Review of a minibinder against the HU protein of Acidomonas methanolica

The target is HU, a histone-like bacterial DNA-binding protein, from Acidomonas methanolica. All structures and binding effects described here are computed predictions, not measurements.

Target sequence: MNTSDLIAQIAETTSRPKAEVKEILDAALDTIVAAAKKDEDVTLTGFGKFAVRHLAARTGRNPATGESIEIAATRKLAFTAGKGVKDALVLPKKPAKKAPATKKPPARKRA

Starting binder, 66 residues in two helices: SSYSKEEKQEMKNAHSELQSIMLDFADEMERRAREAGDEEGVRLAENLYDSFMEFDDEMKEIIDRL

In silico complex, binder last:
């Protein structure tokens, strides 16, 4: 699925025009970048966090010449997936009442 | 242990579908920032792309250890 397909599915689910959905999605993406420029994190509860990390100024080397170069302090934008996303990507186990016996997986249910 | 190799591959396939959308978002952020002449926005979008790639590695490792 690509971004266009995602927009179409959201438009269908919400009964809204694709153009409106695209506009909202674009605004969300722009907002995340703008927040990062203000050192503000954006948390999508249940999905993850778009967080700003700061890298201090440092001295590096030009590997071709060996000369020292100064690397200015900078900001990085990083994504950290939330537990909800990680859990959603794992196949459902049997109901919790099926305690994970050491060697009794539900293998026959996969046949 | 709890999951077969086939089940783990199914989880990796589902993750890859999500990952594709996430990478498309980072690409779109970069493109929009570039169109706006926003050099810092371009760099931040590139950082995010790399972070999504790190998440991909993390998720595959988690699945392998299940």
């Amino acid at each position: 699925m690509n971004t266009s397909d995602l927009i179409a599915q959201i438009a269908e689910t919400t009964s809204r025009p694709k153009a409106e959905v695209k506009e909202i999605l674009d605004a969300a993406l722009d907002t995340i970048v703008a927040a990062a420029k203000k050192d503000e994190d954006v948390t999508l509860t249940g999905f993850g966090k778009f967080a700003v990390r700061h890298l201090a100024a440092r001295t590096g080397r030009n590997p071709a010449t060996g000369e020292s170069i100064e690397i200015a302090a900078t900001r990085k934008l990083a994504f950290t997936a939330g537990k909800g996303v990680k859990d959603a990507l794992v196949l459902p186990k049997k109901p919790a009442k099926k305690a994970p016996a050491t060697k009794k997986p539900p293998a026959r249910k996969r046949a | 242990s709890s999951y077969s190799k086939e089940e783990k591959q199914e989880m990796k396939n589902a993750h890859s579908e999500l990952q594709s959308i996430m990478l498309d978002f980072a690409d779109e952020m970069e493109r929009r920032a570039r169109e706006a002449g926003d050099e810092e926005g371009v760099r931040l979008a590139e950082n995010l792309y790399d972070s999504f790639m790190e998440f991909d590695d993390e998720m595959k490792e988690i699945i392998d250890r299940l």

The site is a hydrophobic surface formed by the target's helices (Leu6, Leu25, Leu29, Val33, Leu89) and strands (Phe47, Phe50, Leu77, Phe79), bordered by charged residues and by loops at Met1 and Leu91. Each candidate is compared with the working design, the best so far, which is initially the starting binder. Mutated residues always belong to the binder, and the partners they contact belong to the target.

Candidate 1 has lysine in place of Glu10, histidine in place of Leu18 and leucine in place of Ile62. Glu10 rests on Leu91, Leu18 grazes Phe47, Val85 and Leu89, and Ile62 brushes Lys86. Predicted affinity decreases, and the mutations are dropped. Lys10 still meets Leu91, His18 lies against Leu89 and Leu62 grazes Val90, while binder Glu58 loses its salt bridge to Lys86. That loss, or a polar histidine in hydrophobic surroundings, may be responsible.

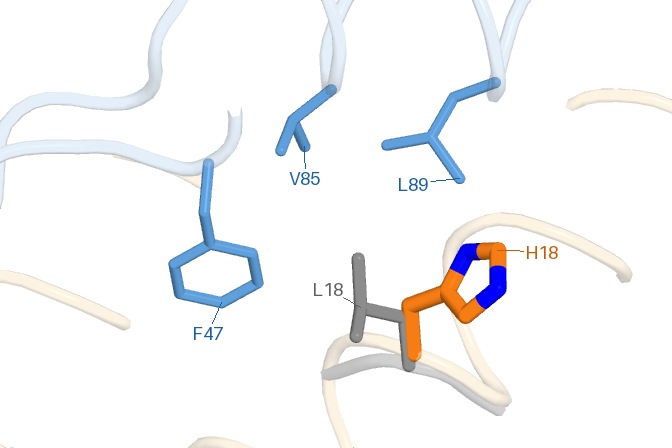
Histidine in place of Leu18 near target Phe47, Val85 and Leu89, with the old side chain gray, the new one orange and target residues blue. In every panel, a dashed line is a polar contact in that particular model; the description keeps to bonds found in a majority of the models.

Candidate 2 has tyrosine in place of Phe25, which sits against Leu6, Leu25 and Leu29, and threonine in place of Arg43, which hydrogen-bonds to Thr74 and the Arg75 backbone. It is predicted to bind worse and is set aside. Tyr25 trades Leu6 for Thr3, and Thr43 makes no lasting contact. A hydroxyl among leucines and the lost hydrogen bonds are both plausible costs.

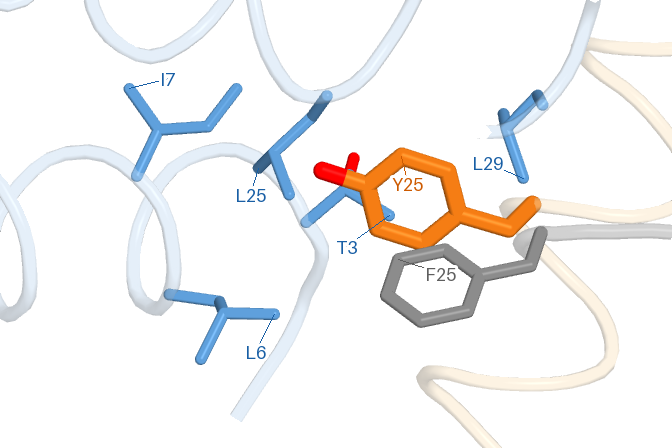
Tyrosine in place of Phe25, with target Thr3, Leu6, Leu25 and Leu29.

Candidate 3 has leucine in place of Met11, histidine in place of Arg32 and glutamate in place of Phe55. Met11 covers Val90 and Leu91, Arg32 forms salt bridges with Asp26 and Asp30, and Phe55 rests on Ala81. Predicted binding is greatly reduced, and the binder can no longer be placed reliably. Histidine is short and mostly uncharged, and glutamate puts a charge at a nonpolar contact, so either could contribute.

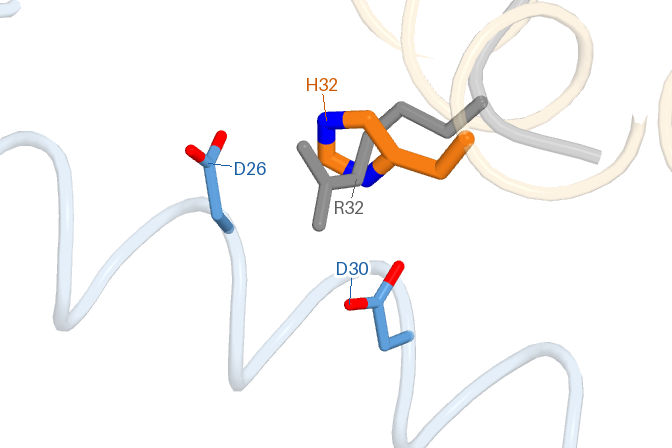
Histidine in place of Arg32, with target Asp26 and Asp30.

Candidate 4 has serine in place of Asp24, methionine in place of Phe25 and arginine in place of Glu46. Asp24 just reaches Asn2 and Thr3, Phe25 meets the target's leucine cluster, and Glu46 has no regular partner. Predicted binding is essentially unchanged, so the working design stays. Ser24 contacts Asn2 and hydrogen-bonds to Thr3, Met25 retains only Leu29, and Arg46 finds no partner. New polar contacts may offset thinner hydrophobic packing.

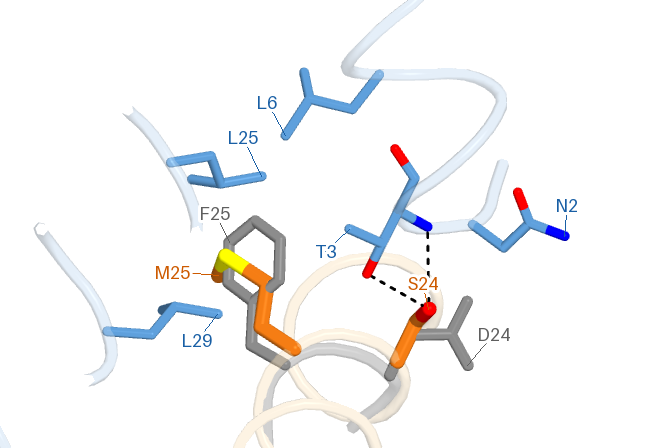
Methionine in place of Phe25 and serine in place of Asp24, with target Asn2, Thr3, Leu6, Leu25 and Leu29.

Candidate 5 has arginine in place of Glu10, alanine in place of Leu48 and tyrosine in place of Phe55. Glu10 touches Leu91, Leu48 nestles among Phe50, Leu77 and Phe79, and Phe55 meets Ala81. The set is expected to hurt badly, and it yields no dependable model of the complex. Alanine would probably leave a gap against the target's strands, although its effect is not isolated.

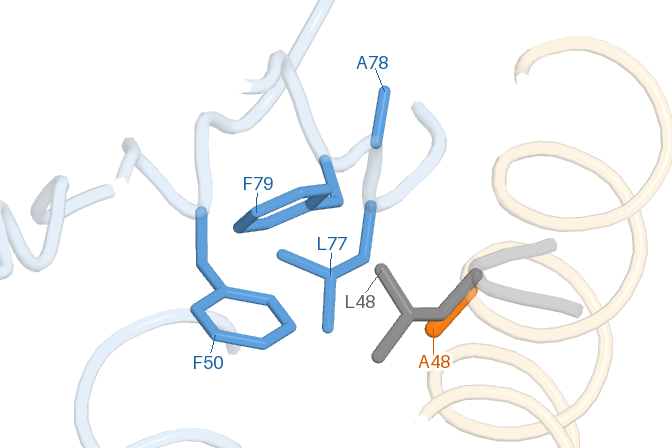
Alanine in place of Leu48, with target Phe50, Leu77, Ala78 and Phe79.

Candidate 6 has tyrosine in place of Met11, lysine in place of Arg32 and leucine in place of Phe55, changing the partners of Val90 and Leu91, of Asp26 and Asp30, and of Ala81. Predicted affinity decreases sharply, and the binder's position becomes uncertain. Lysine preserves the charge and leucine the nonpolar character, which suggests that side-chain shape matters at one or more of these positions.

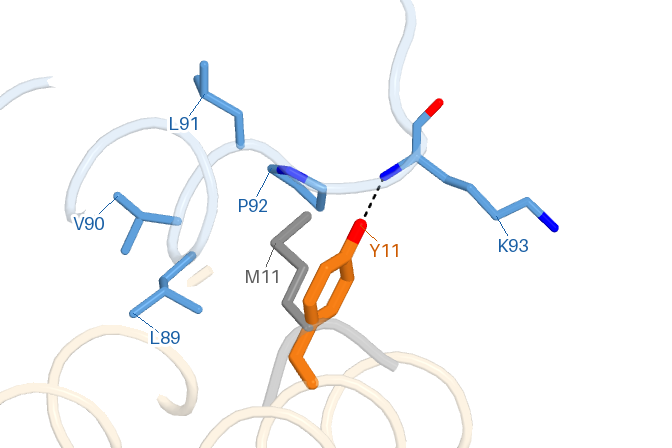
Tyrosine in place of Met11, beside target residues Leu89 to Lys93.

Candidate 7 has serine in place of Glu7, tryptophan in place of Leu18 and lysine in place of Arg32. Glu7 leans on Leu91, Leu18 grazes Phe47, Val85 and Leu89, and Arg32 bridges Asp26 and Asp30. The combination is predicted to be harmful and is not kept. Lys32 preserves the salt bridges, but Ser7 scarcely reaches Leu91. Trp18 contacts Phe47, Phe79 and Val85, while binder Met22 shifts from Phe79 to Phe47. The large ring may displace its neighbor more than it adds useful packing.

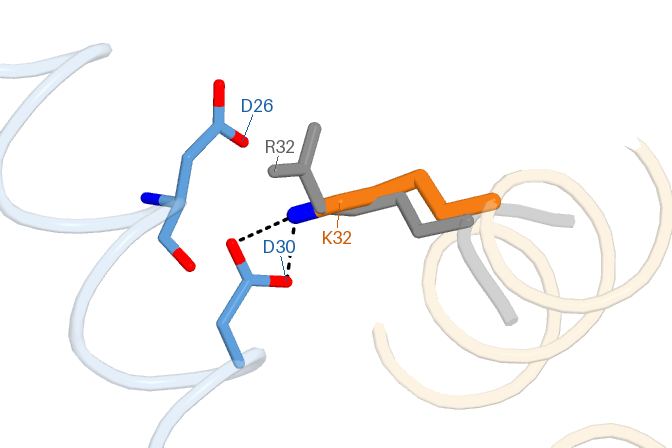
Lysine in place of Arg32, with target Asp26 and Asp30.

Candidate 8 has proline in place of Ser2, arginine in place of Glu10 and leucine in place of His15. Ser2 has no regular partner, Glu10 touches Leu91 and His15 lies on Leu89. It is predicted to bind better and becomes the working design. Leu15 keeps the Leu89 contact, Pro2 and Arg10 make no consistent contact here, and binder Ser20 gains a hydrogen bond to the Met1 backbone. A better hydrophobic match at Leu89 is plausible, but the credit cannot be divided. Arg10 also appears in candidate 5, which points to the other mutations as the trouble there.

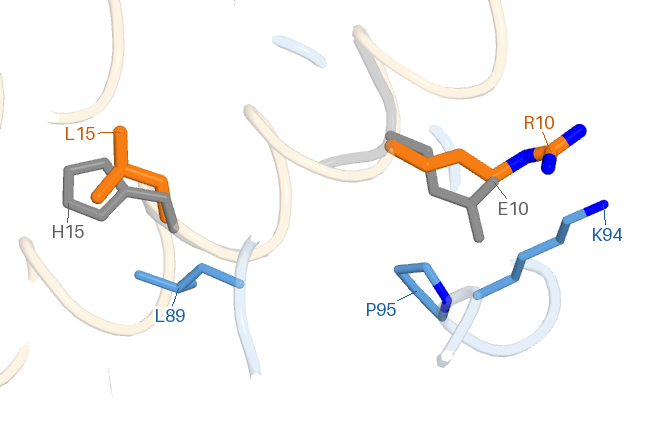
Arginine in place of Glu10 and leucine in place of His15, with target Leu89, Lys94 and Pro95, the old binder laid onto the new pose.

Candidate 9 has leucine in place of Glu17, which hydrogen-bonds to the Met1 backbone, and phenylalanine in place of Leu48, which meets Phe50, Leu77 and Phe79. Predicted binding is much reduced, with no trustworthy placement of the binder. A leucine side chain cannot hydrogen-bond, and the ring at 48 may be too bulky. Taken with candidate 5, this hints that position 48 needs a particular size.

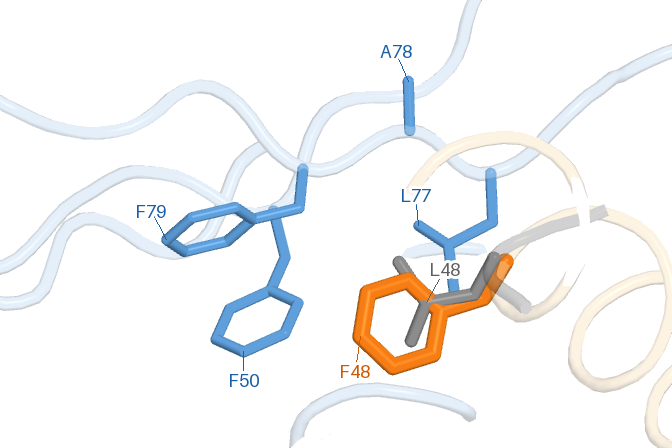
Phenylalanine in place of Leu48, with target Phe50, Leu77, Ala78 and Phe79.

Candidate 10 has alanine in place of Met29, asparagine in place of Arg32 and glutamate in place of Asp56. Met29 lies across Leu29, Ile32 and Val33, Arg32 pairs with Asp26 and Asp30, and Asp56 has no regular partner. It is predicted to bind far worse. Ala29 only skims Leu29 and Val33, Asn32 has just a hydrogen bond to Asp30, and Glu56 adds no contact. Losing hydrophobic packing and salt bridges along the same target helix probably explains the drop.

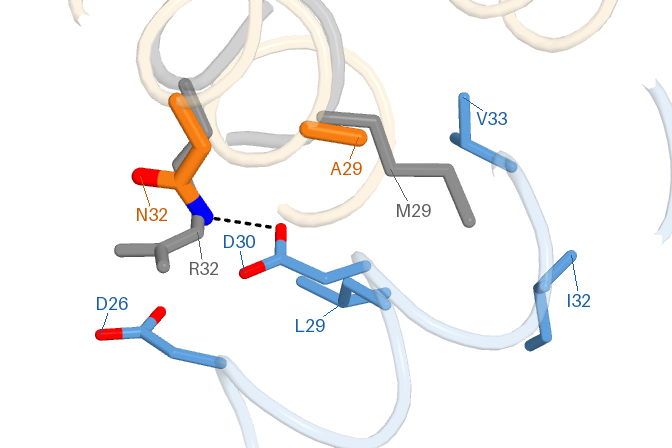
Asparagine in place of Arg32 and alanine in place of Met29, with target Asp26, Leu29, Asp30, Ile32 and Val33.

Candidate 11 has arginine in place of Ala14, glutamine in place of Ser16 and tyrosine in place of Phe25. Ala14 brushes Leu89, Ser16 makes no lasting contact, and Phe25 meets Leu6, Leu25 and Leu29. Predicted affinity decreases steeply, and no reliable arrangement emerges. The loss exceeds that of candidate 2, which also carries Tyr25, so a long, charged arginine near Leu89 may add to the cost.

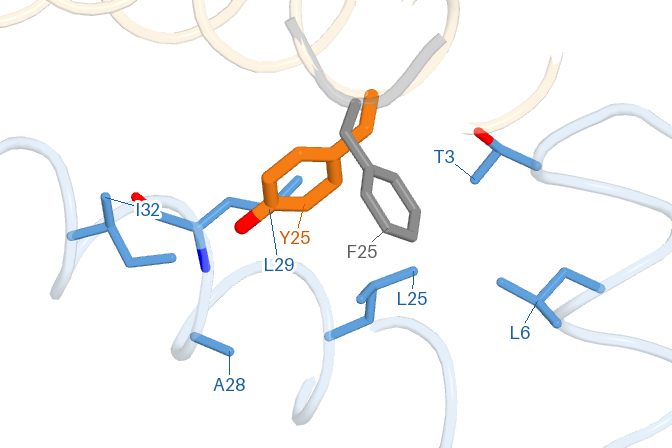
Tyrosine in place of Phe25, laid onto the earlier design's pose, with target Leu6, Leu25, Leu29 and Ile32.

Candidate 12 has glutamine in place of Asp27, which has no regular partner, and methionine in place of Leu44, which lies along Arg75, Lys76 and Leu77. The pair is predicted to be harmless but brings no clear gain, and is not adopted. Gln27 stays unengaged, while Met44 keeps Leu77 and exchanges the others for Ala36. Position 44 seems to accept another nonpolar side chain of similar size.

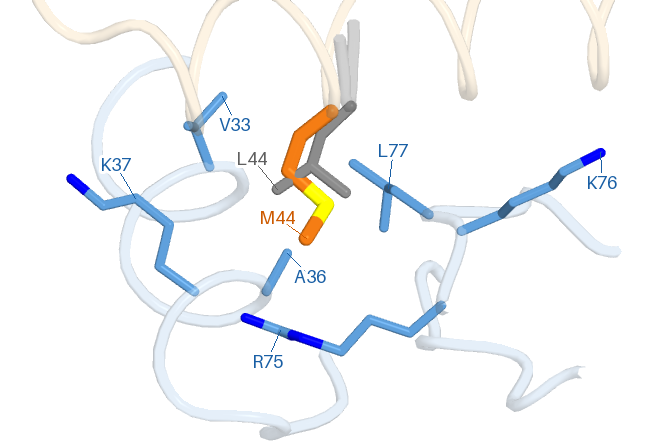
Methionine in place of Leu44, with target Ala36, Arg75, Lys76 and Leu77.

Candidate 13 has asparagine in place of Gln9, methionine in place of Glu17 and tyrosine in place of Leu48. Gln9 makes no lasting contact, Glu17 bonds to the Met1 backbone, and Leu48 sits among Phe50, Leu77 and Phe79. These mutations are expected to hurt severely, and the modelled complex is unreliable. As in candidate 9, a nonpolar residue at 17 accompanies a ring at 48, so the likely costs cannot be separated.

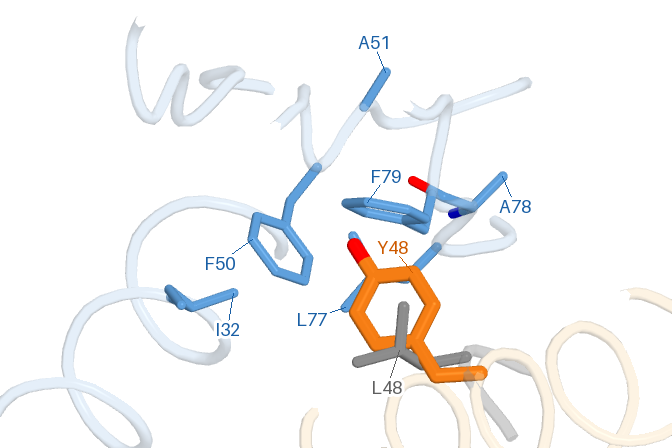
Tyrosine in place of Leu48, laid onto the earlier design's pose, with target Phe50, Leu77 and Phe79.

Candidate 14 has aspartate in place of Glu28, which touches Leu29 and lies near the like charge of Asp26, and leucine in place of Glu30, which has no regular partner. Predicted binding is strongly reduced, leaving the binder's placement in doubt. Aspartate is shorter and a poorer helix former than glutamate, but the contacts do not explain so large a loss.

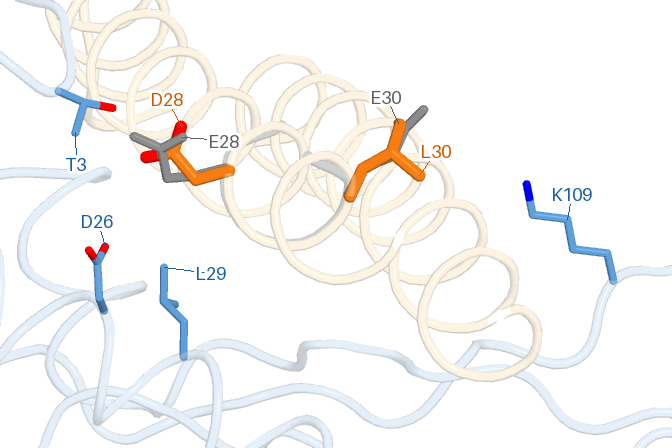
Aspartate in place of Glu28 and leucine in place of Glu30, with target Thr3, Asp26, Leu29 and Lys109.

Candidate 15 has arginine in place of Glu46, asparagine in place of Ser51 and aspartate in place of Lys60. Of the old residues only Ser51 engages the target, touching Ala78 and hydrogen-bonding to the Phe79 backbone. The set is predicted to be very harmful and gives no credible complex. Arg46 is tolerated in candidate 4, so suspicion falls mainly on asparagine, which may not fit so close to the strand.

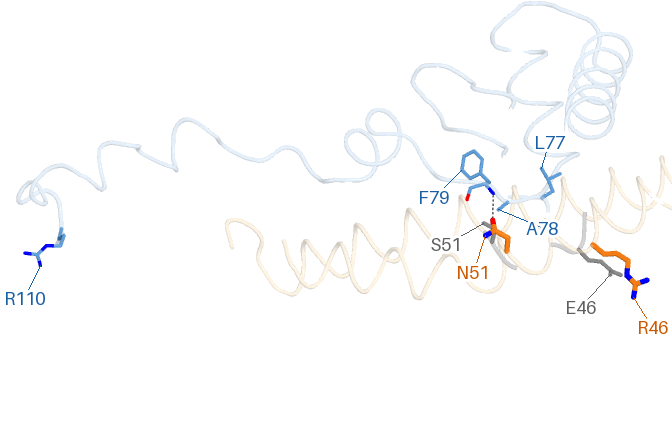
Asparagine in place of Ser51 and arginine in place of Glu46, with target Leu77, Ala78, Phe79 and Arg110.

Candidate 16 has tyrosine in place of Arg10, glycine in place of Asn13 and glutamine in place of Asp38. Arg10 and Asn13 lack consistent partners, while Asp38 forms a salt bridge with Lys37. It is predicted to bind much worse, and its position on the target is unresolved. Glutamine removes the bridging charge and glycine tends to loosen a helix, so either could matter.

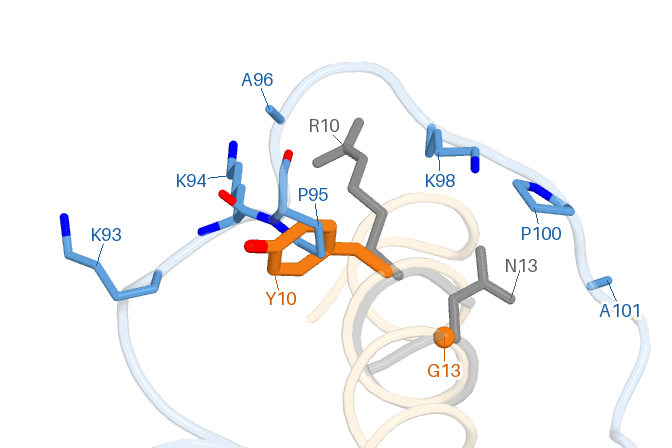
Tyrosine in place of Arg10 and glycine in place of Asn13, laid onto the earlier design's pose, near target Lys93, Lys94 and Pro95.

Candidate 17 has leucine in place of Gln19, which has no regular partner, and serine in place of Asp24, which hydrogen-bonds to the Thr3 backbone. Predicted binding is improved, and this becomes the working design. Ser24 touches Asn2 and hydrogen-bonds to both the backbone and side chain of Thr3, while Leu19 makes no lasting contact. The small hydroxyl seems to suit the start of the target's first helix. Its similar contacts in candidate 4 support this reading, though Leu19 may contribute indirectly.

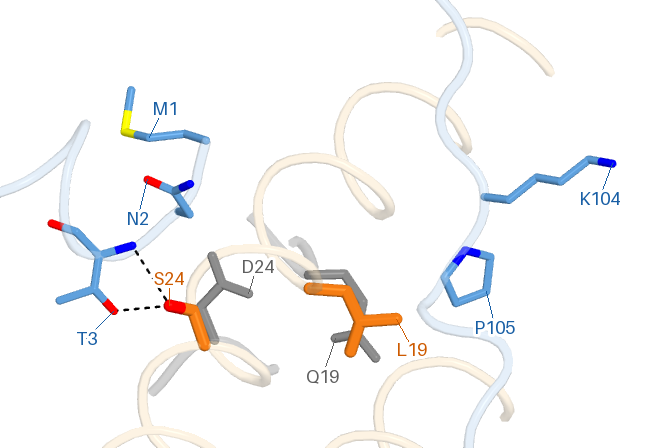
Serine in place of Asp24 and leucine in place of Gln19, with target Met1, Asn2, Thr3, Lys104 and Pro105.

Candidate 18 has methionine in place of Tyr3, phenylalanine in place of Arg10 and histidine in place of Phe25. Tyr3 lies on Leu91 and hydrogen-bonds to its backbone, Arg10 also touches Leu91 in the current working design, and Phe25 meets the leucine cluster. Predicted affinity decreases greatly, and the binder finds no well-defined position. Histidine, like tyrosine, brings polarity among the leucines, which may compound a weakened hold on Leu91.

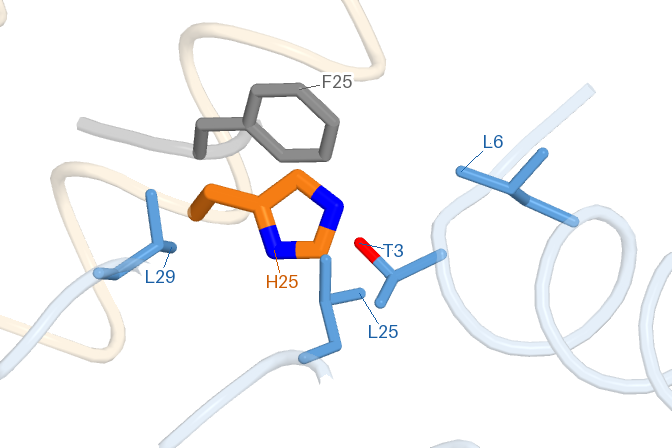
Histidine in place of Phe25, with target Thr3, Leu6, Leu25 and Leu29.

The best design overall is candidate 17, which carries Pro2, Arg10, Leu15, Leu19 and Ser24. It is predicted to bind far better than the starting binder, and its interface is modelled with confidence.

Final sequence: SPYSKEEKQRMKNALSELLSIMLSFADEMERRAREAGDEEGVRLAENLYDSFMEFDDEMKEIIDRL

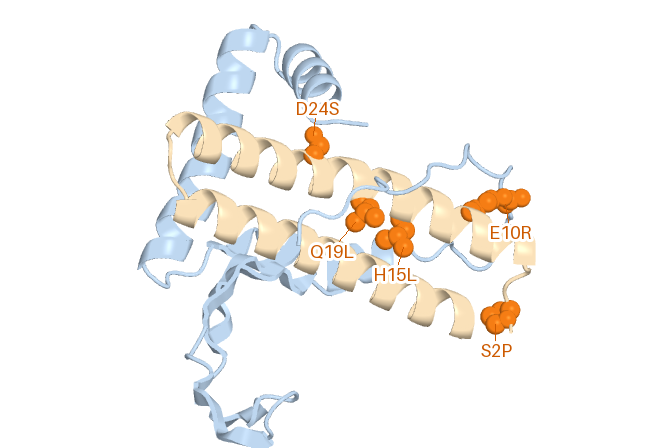
The whole final complex, with the target pale blue, the binder pale orange and side chains that differ from the start shown as orange spheres.

The predictions favor a closely fitted hydrophobic center, although every candidate combines mutations and single-position preferences remain inferences. Binder Phe25 and Met29 cover the target's helical patch around Leu29, while binder Met22, Leu48 and Phe52 meet target Phe79, and binder Phe55 meets target Ala81. Binder Met11, Leu15 and Leu18 supply nonpolar partners for the target's stretch from Leu89 to Leu91. Methionine appears tolerable at binder position 44, and at 25 when accompanied by Ser24.

Around that center, the predictions favor small hydroxyl side chains in the binder, Ser24 at target Thr3 and Ser51 at the target Phe79 backbone, along with binder Glu17's hydrogen bond to target Met1. They also favor complementary charges: binder Arg32 against target Asp26 and Asp30, and binder Asp38 and Glu40 against target Lys37 and Arg75.

The binder changes to avoid, judging by the predicted losses they accompany, are polar rings at 25, alanine or aromatic rings at 48, histidine or tryptophan at 18, a short side chain at 29, loss of the charge at 32 or 38, and replacement of Met11 or Phe55.